# Side-chain changes in a nanobody designed against L-rhamnose mutarotase

The target is L-rhamnose mutarotase from a Phycisphaerae bacterium.

Target sequence: MTSNAAKPVYGTTNPTPGQVEASGVKRMGSVFALDPEHEQLYRDLHANAWPGIVEQLHKSNIRNFSIFITELAGRKYVVSYYEYIGSDFEADQQAMAEDPETHRWWQALGPCEMPGIDCGEMDPVFLME

Starting nanobody, numbered sequentially along the chain: EVQLQASGGGLVQAGGSLRLSCAASGRLTSNSVVAWFRQAPGKEREFVTAIHWSKDSTSYTDSVKGRFTISRDNAKNTVYLEMNSLKPEDTAVYYCATSEYLGSRFWRYAALYDYWGQGTQVTVSS

A model of the two together, with the target as the first chain:
């Protein structure tokens, strides 16, 4: 017997993956657990992100990037939303990984993450523009 | 500075097992991540697995989940890769690499690893 899991449901306010692809805009969500010892570092870095980081995000076809911190059940989380407007997400992510300033940025932020407490791919369920 | 030595490769029949070692000379820290990548002939280098040097956190590419196990021995400054149920598709040169302060979402990107070992050849015959 296979286990049951919830299935995606598409409709007028939740487009199919094919409709998303045709629109040219993918909307991405991310969550990870924030190390409380480094919350201030996280806030300080993101208040004045290095100019090359913002530039690289644009080059990698990312726009409308918003980041939030919240607390659930006694643990802090970073929740983010961004839009991807490119045609090859993996190639654009690879280009970011190859950018030396992005590399230093991700290393500066590394202490802020609790390893292994993050989400995988988030399912979109509602879109209203 | 860290120097890495990968070893333990060889020729094995499909379905067999091998254990690779990645010995570090120099300092790995409580923020280090050690990863295995592999490169088959004519293909790009690909992520296999990684482990955090101090925390109980690992990651595996989908094609090896359930067959490969990464582990570490901090006292010996060494990371191991146990490869079971080997398939011809696992044939590649296997490299170990390390860097610091990488969030787990970024472990799959070879460009983010500062130090690389020489590869060890794994050949799986059908």
């Amino acid at each position: 017997m296979t286990s049951n899991a919830a299935k995606p449901v598409y409709g007028t306010t939740n487009p199919t993956p094919g409709q998303v692809e045709a629109s040219g805009v993918k909307r991405m969500g991310s969550v990870f657990a924030l190390d409380p010892e480094h919350e201030q570092l996280y806030r300080d870095l993101h208040a004045n992100a290095w100019p090359g980081i913002v530039e690289q995000l644009h080059k990698s076809n990312i726009r409308n990037f918003s980041i939030f911190i919240t607390e659930l059940a006694g643990r802090k989380y970073v929740v983010s939303y961004y839009e991807y407007i490119g045609s090859d997400f993996e190639a654009d992510q690879q280009a970011m990984a190859e950018d030396p300033e992005t590399h230093r940025w991700w290393q500066a932020l590394g202490p802020c993450e609790m390893p292994g407490i993050d989400c995988g791919e988030m399912d979109p369920v509602f879109l209203m523009e | 500075e860290v120097q890495l030595q990968a070893s333990g490769g060889g020729l094995v029949q499909a379905g067999g097992s091998l254990r690779l070692s990645c010995a570090a000379s120099g300092r790995l820290t409580s923020n280090s991540v050690v990863a295995w990548f592999r490169q088959a002939p004519g293909k790009e280098r690909e992520f296999v697995t990684a482990i955090h040097w101090s925390k109980d956190s690992t990651s595996y590419t989908d094609s090896v989940k359930g067959r490969f196990t990464i582990s570490r021995d901090n006292a010996k400054n060494t990371v191991y890769l146990e490869m079971n149920s080997l398939k011809p598709e696992d044939t590649a040169v296997y490299y170990c690499a390390t860097s610091e302060y990488l969030g787990s979402r970024f472990w799959r990107y070879a460009a983010l690893y500062d130090y690389w070992g020489q590869g060890t050849q794994v050949t799986v015959s059908s």

All structures and outcomes described here are computed predictions that have not been verified by measurement.

## 1. R105Y

Predicted binding to the target, given R105Y, drops sharply. In the starting design, R105 of the binder's CDR3 lies against target F32 and forms a salt bridge with target E113. Tyrosine replaces a flexible cation with a neutral ring, which may suit the site poorly, but the variant cannot be placed reliably. The starting design remains the baseline.

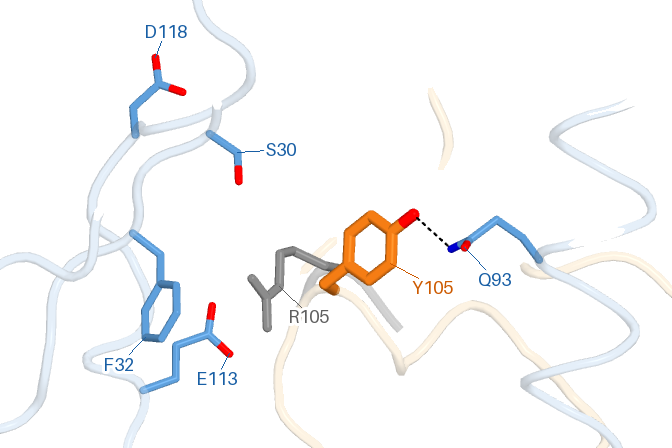
R105Y near target F32 and E113, with the old side chain in gray, the new one in orange and target residues in blue. Here and below, any dashes link polar atoms that lie close in one sampled model; the text goes by what most predictions agree on, which may be fewer bonds.

## 2. R105E/Y109F

The predicted consequence of R105E/Y109F is greatly weakened binding. Glutamate reverses the charge facing target E113, while phenylalanine removes the hydroxyl from a CDR3 ring resting on target Q93 and A97. Charge repulsion is plausible, but no dependable structure emerges and the two effects cannot be separated. Neither change is kept.

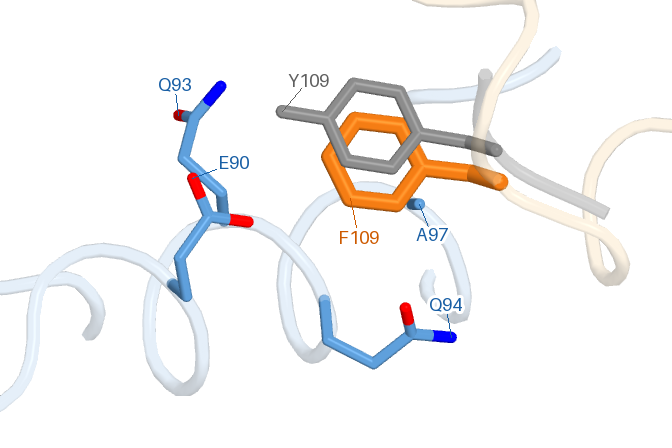
Y109F with target E90, Q93, Q94 and A97.

## 3. G103T

Relative to the baseline, G103T lowers predicted affinity. Binder G103 only grazes target G110 and E113, and the variant's placement is uncertain. A branched side chain may crowd this part of CDR3 or restrict its backbone, so glycine stays.

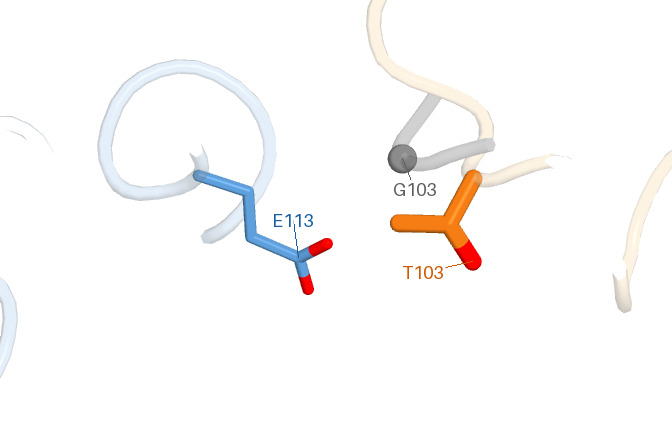
G103T beside target E113.

## 4. F106N

With F106N, the binder is predicted to outperform the baseline. Both side chains at this CDR3 position lie against target W106, but contacts change elsewhere. Binder Y101 leaves target Q107 to pack against target E113 and P115 and hydrogen-bond to E113, while binder S99 and E100 lose their hydrogen bonds to target Q107. Replacing the ring with a small polar group may let the loop settle more favorably. This design becomes the baseline.

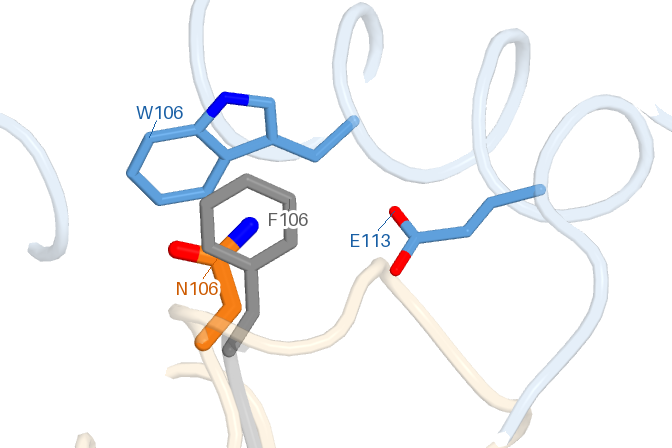
F106N with target W106 and E113.

## 5. S57N/S104G

Given S57N/S104G, modelled binding falls steeply. In the baseline, CDR2 residue S57 touches target P115 and hydrogen-bonds to the backbone of target G116, while CDR3 residue S104 hydrogen-bonds to target E113 and contacts target D118. Altering both may loosen the hold on this target loop, although the variant has no reliable structure. Both changes are discarded.

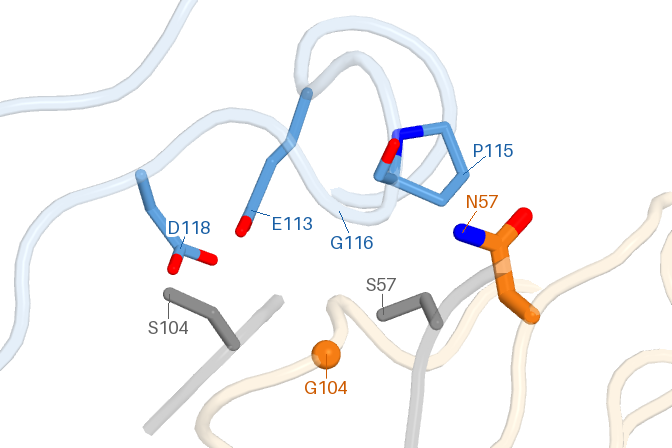
S57N/S104G with target E113, P115, G116 and D118.

## 6. S57G

The expected consequence of S57G is weakened binding. Glycine loses the hydrogen bond to target G116 and only brushes target P115. The binder shifts: its K55 gains a salt bridge to target D35 and a hydrogen bond to the target E113 backbone, while its Y101 trades target E113 and P115 for Q107. The gains apparently do not offset the losses, and the baseline stands.

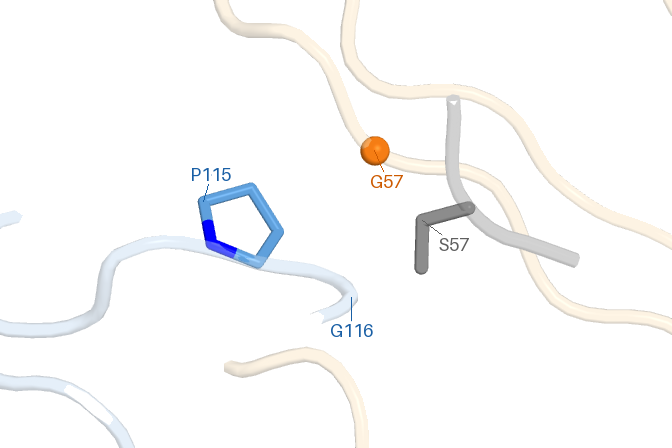
S57G beside target P115 and G116.

## 7. Y109S

Against the baseline, Y109S greatly lowers computed affinity. Binder Y109 lies along a target helix at Q93, Q94 and A97. Serine is probably too small to cover that surface, though the new complex is too uncertain to confirm this. Tyrosine is retained.

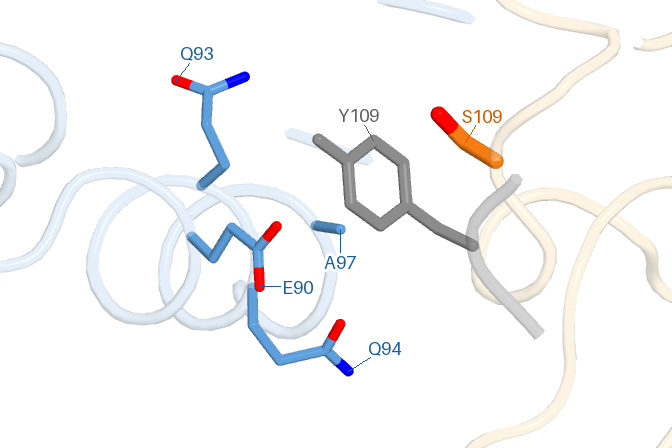
Y109S with target E90, Q93, Q94 and A97.

## 8. E100T/R105S

Carrying E100T/R105S, the binder is predicted to fall far below the baseline. Before the change, binder E100 has no persistent target contact, and binder R105 now only skims target S30 and Y82. These sparse contacts do not explain the loss, and the variant cannot be positioned with confidence. Neither CDR3 change is kept.

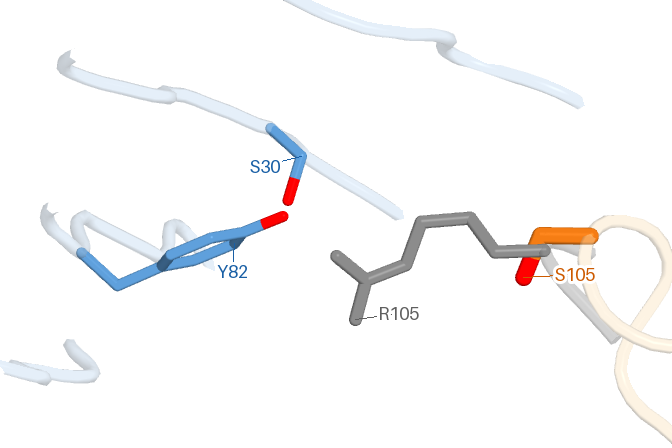
R105S near target S30 and Y82.

## 9. S30D/N106Y

Predicted binding, given S30D/N106Y, drops. Binder position 30, in CDR1, makes no lasting contact in either form. The new tyrosine packs against target W106 and adds a hydrogen bond to it, but binder Y101 moves from target E113 and P115 to Q107 and P111. This partly reverses the rearrangement in design 4, suggesting a cost for the ring, although S30D may contribute. The baseline is unchanged.

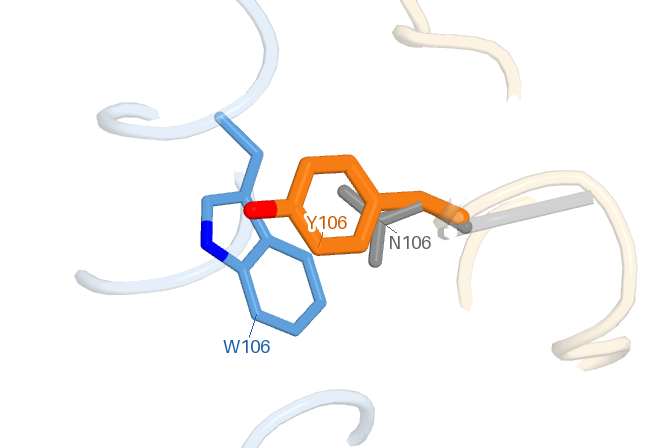
N106Y beside target W106.

## 10. R105N/N106W

The modelled consequence of R105N/N106W is weakened binding. Binder N105 makes no stable contact, whereas the introduced tryptophan reaches target Q93 as well as target W106. The wider packing brings no net benefit, and either change could be responsible for the decline. Both are dropped.

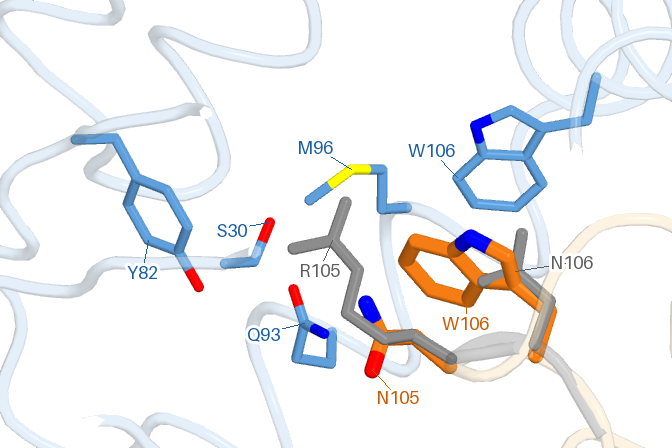
R105N/N106W with target S30, Y82, Q93 and W106.

## 11. N106K/L112V

N106K/L112V keeps predicted affinity at about the baseline level. Lysine preserves the contact with target W106. In CDR3, valine also stays against target W106, but meets target H103 through a backbone hydrogen bond in place of leucine's packing. Binder S104 gains a hydrogen bond to target D118. The changes may be individually mild or may offset each other, and neither is carried forward.

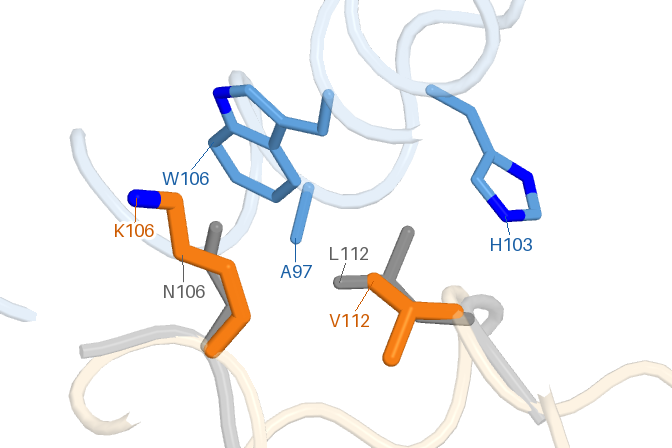
N106K/L112V with target A97, H103 and W106.

## 12. G103S/R105H

With G103S/R105H, the binder is expected to underperform the baseline by a wide margin. Serine, like glycine, only grazes target E113, and histidine makes marginal contact with target C119. Binder Y101 gives up target E113 and P115 for G110 and P111, so the cost may arise indirectly through the shape of CDR3. The baseline stands.

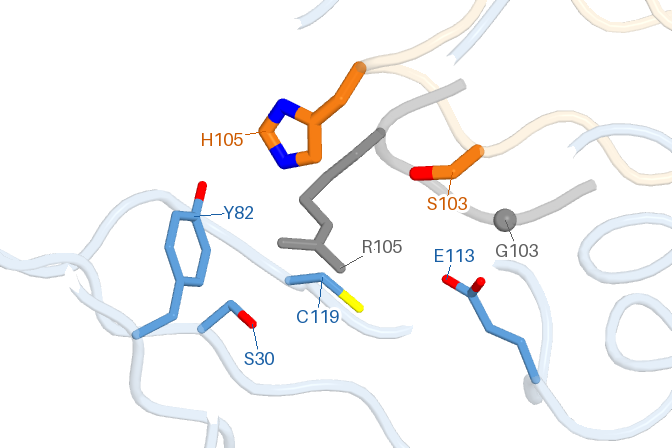
G103S/R105H with target S30, Y82, E113 and C119.

## 13. S57R/N106F

Given S57R/N106F, computed binding drops sharply. Arginine rests on target G116 but lacks serine's hydrogen bond there and its contact with target P115. Phenylalanine still meets target W106, while binder H52 loses target P115 and binder Y101 loses target E113. Undoing the favorable F106N change probably contributes, and a bulky residue in CDR2 may add to the loss. Neither change is kept.

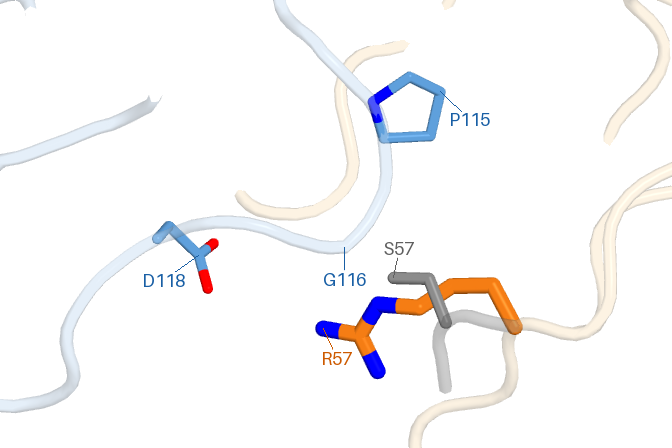
S57R with target P115, G116 and D118.

## 14. Y101T/L112F

The predicted consequence of Y101T/L112F is much weaker binding. Threonine removes the CDR3 ring that engages target E113 and P115, and phenylalanine adds bulk where leucine fits against target H103 and W106. Without a trustworthy structure, neither site can be singled out. The baseline is retained.

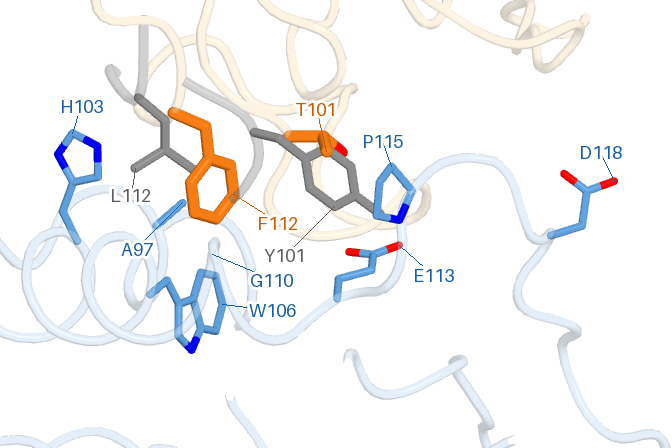
Y101T/L112F with target H103, W106, E113 and P115.

## 15. Y101N/L102V

Relative to the baseline, Y101N/L102V raises predicted affinity. Asparagine exchanges tyrosine's contacts for a hydrogen bond to the backbone of target G110, and valine keeps leucine's packing against target W106 and Q107. Binder E100 gains contact with target Q107, and the backbone of binder L112 hydrogen-bonds to target H103, although CDR2 loses some contact with target P115 and G116. Together, the smaller side chains may seat CDR3 better along the target helix. This design becomes the baseline.

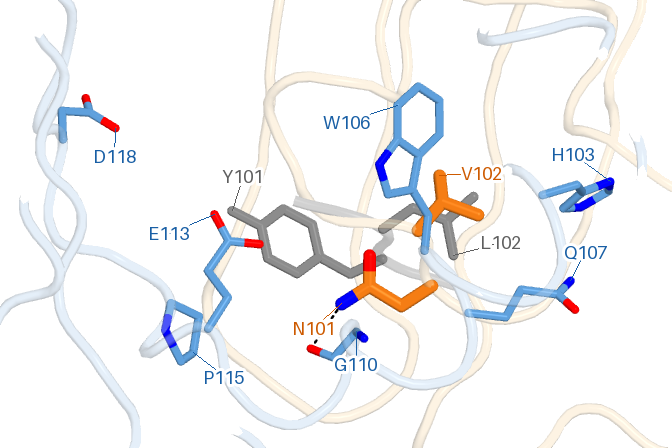
Y101N/L102V with target W106, Q107, G110, E113 and P115.

## 16. L112V

With L112V, the binder is predicted to underperform the baseline. Valine keeps the backbone hydrogen bond to target H103 and the contact with target W106, but no longer packs against target A97 and H103. Binder N101 also loses its bond to target G110, and binder V102 leaves target W106. Leucine's longer reach appears useful here, and it is retained.

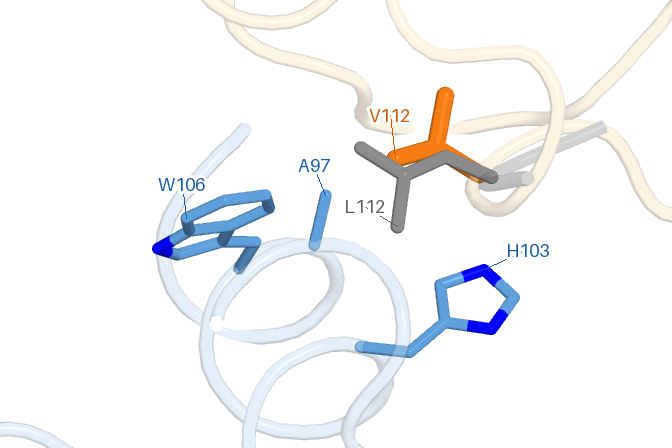
L112V with target A97, H103 and W106.

## 17. R108K/Y109F

Modelled binding, given R108K/Y109F, falls steeply. Lysine preserves the positive charge in CDR3 but loses arginine's salt bridge with target E90. Phenylalanine remains on target Q93 and A97 while exchanging target Q94 for W106, and binder N101 loses its bond to target G110. The lost salt bridge is a plausible cause, but neither change is tested alone. Both are discarded.

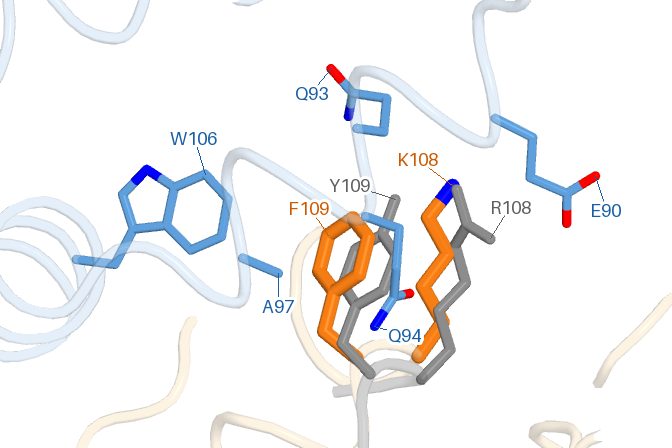
R108K/Y109F with target E90, Q93, Q94, A97 and W106.

## 18. S57G/S104R

The predicted consequence of S57G/S104R is strengthened binding. Arginine gives up serine's side-chain bond to target E113 but keeps the backbone one. It also forms a salt bridge with target D118, hydrogen-bonds to the backbone of target P115 and packs against both. Glycine only brushes target P115 and G116, while binder N31 and K55 gain contacts with target P111, and binder H52 regains target P115. Since S57G alone is unfavorable on an earlier baseline, arginine may supply the gain or glycine may make room for it, but S104R is not tested alone. Both changes are kept.

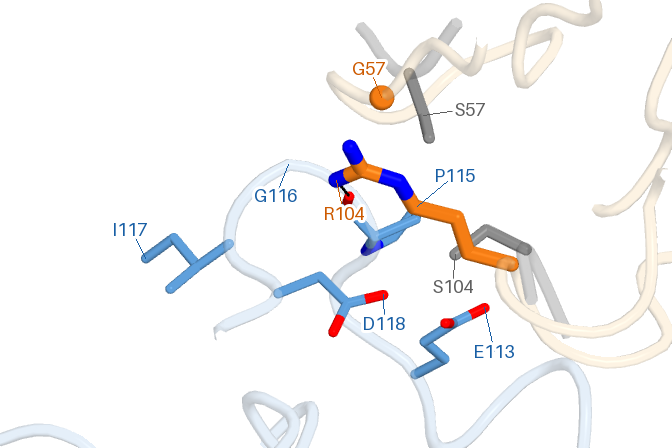
S57G/S104R with target E113, P115, G116, I117 and D118.

## Final design and predicted preferences

Design 18 is the best overall. It carries S57G/Y101N/L102V/S104R/F106N and is predicted to bind far better than the starting nanobody, with a confidently modelled interface.

Final sequence: EVQLQASGGGLVQAGGSLRLSCAASGRLTSNSVVAWFRQAPGKEREFVTAIHWSKDGTSYTDSVKGRFTISRDNAKNTVYLEMNSLKPEDTAVYYCATSENVGRRNWRYAALYDYWGQGTQVTVSS

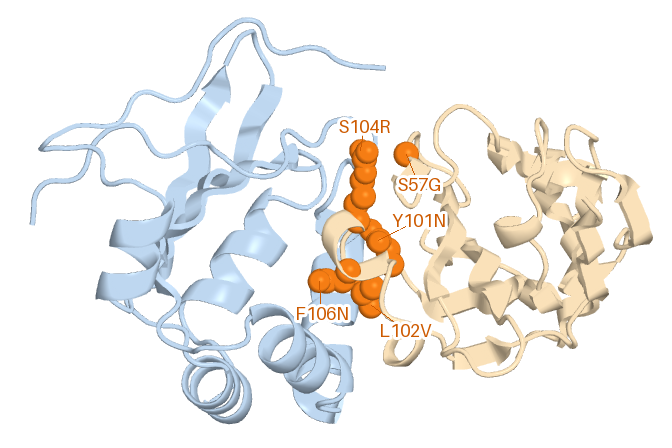
The final complex, with the target in pale blue, the binder in pale orange and side chains that differ from the start as orange spheres.

The predictions favor a CDR3 that spans the target's helical surface and the adjoining E113–D118 loop. On the helices, they favor binder R108 to pair with target E90, an aromatic Y109 over target Q93, Q94 and A97, and L112 reaching target A97, H103 and W106. The compact binder pair N101 and V102 supplies hydrogen bonding at target G110 and E113 and packing at target W106 and Q107. Binder position 106 fares better with small, polar asparagine than with a ring. At the target loop, the favored arrangement is binder R104, accompanied by G57, pairing with target D118. Binder H52 and K55 support it against target P115, and K55 also pairs with target D35.

In the binder, the predictions argue against threonine at 103, shortening Y109 or L112, and making S57G alone. Even the conservative R108K/Y109F pair is costly. Every design that replaces binder R105 also fares worse, so arginine is favored there although its contacts do not fully explain why.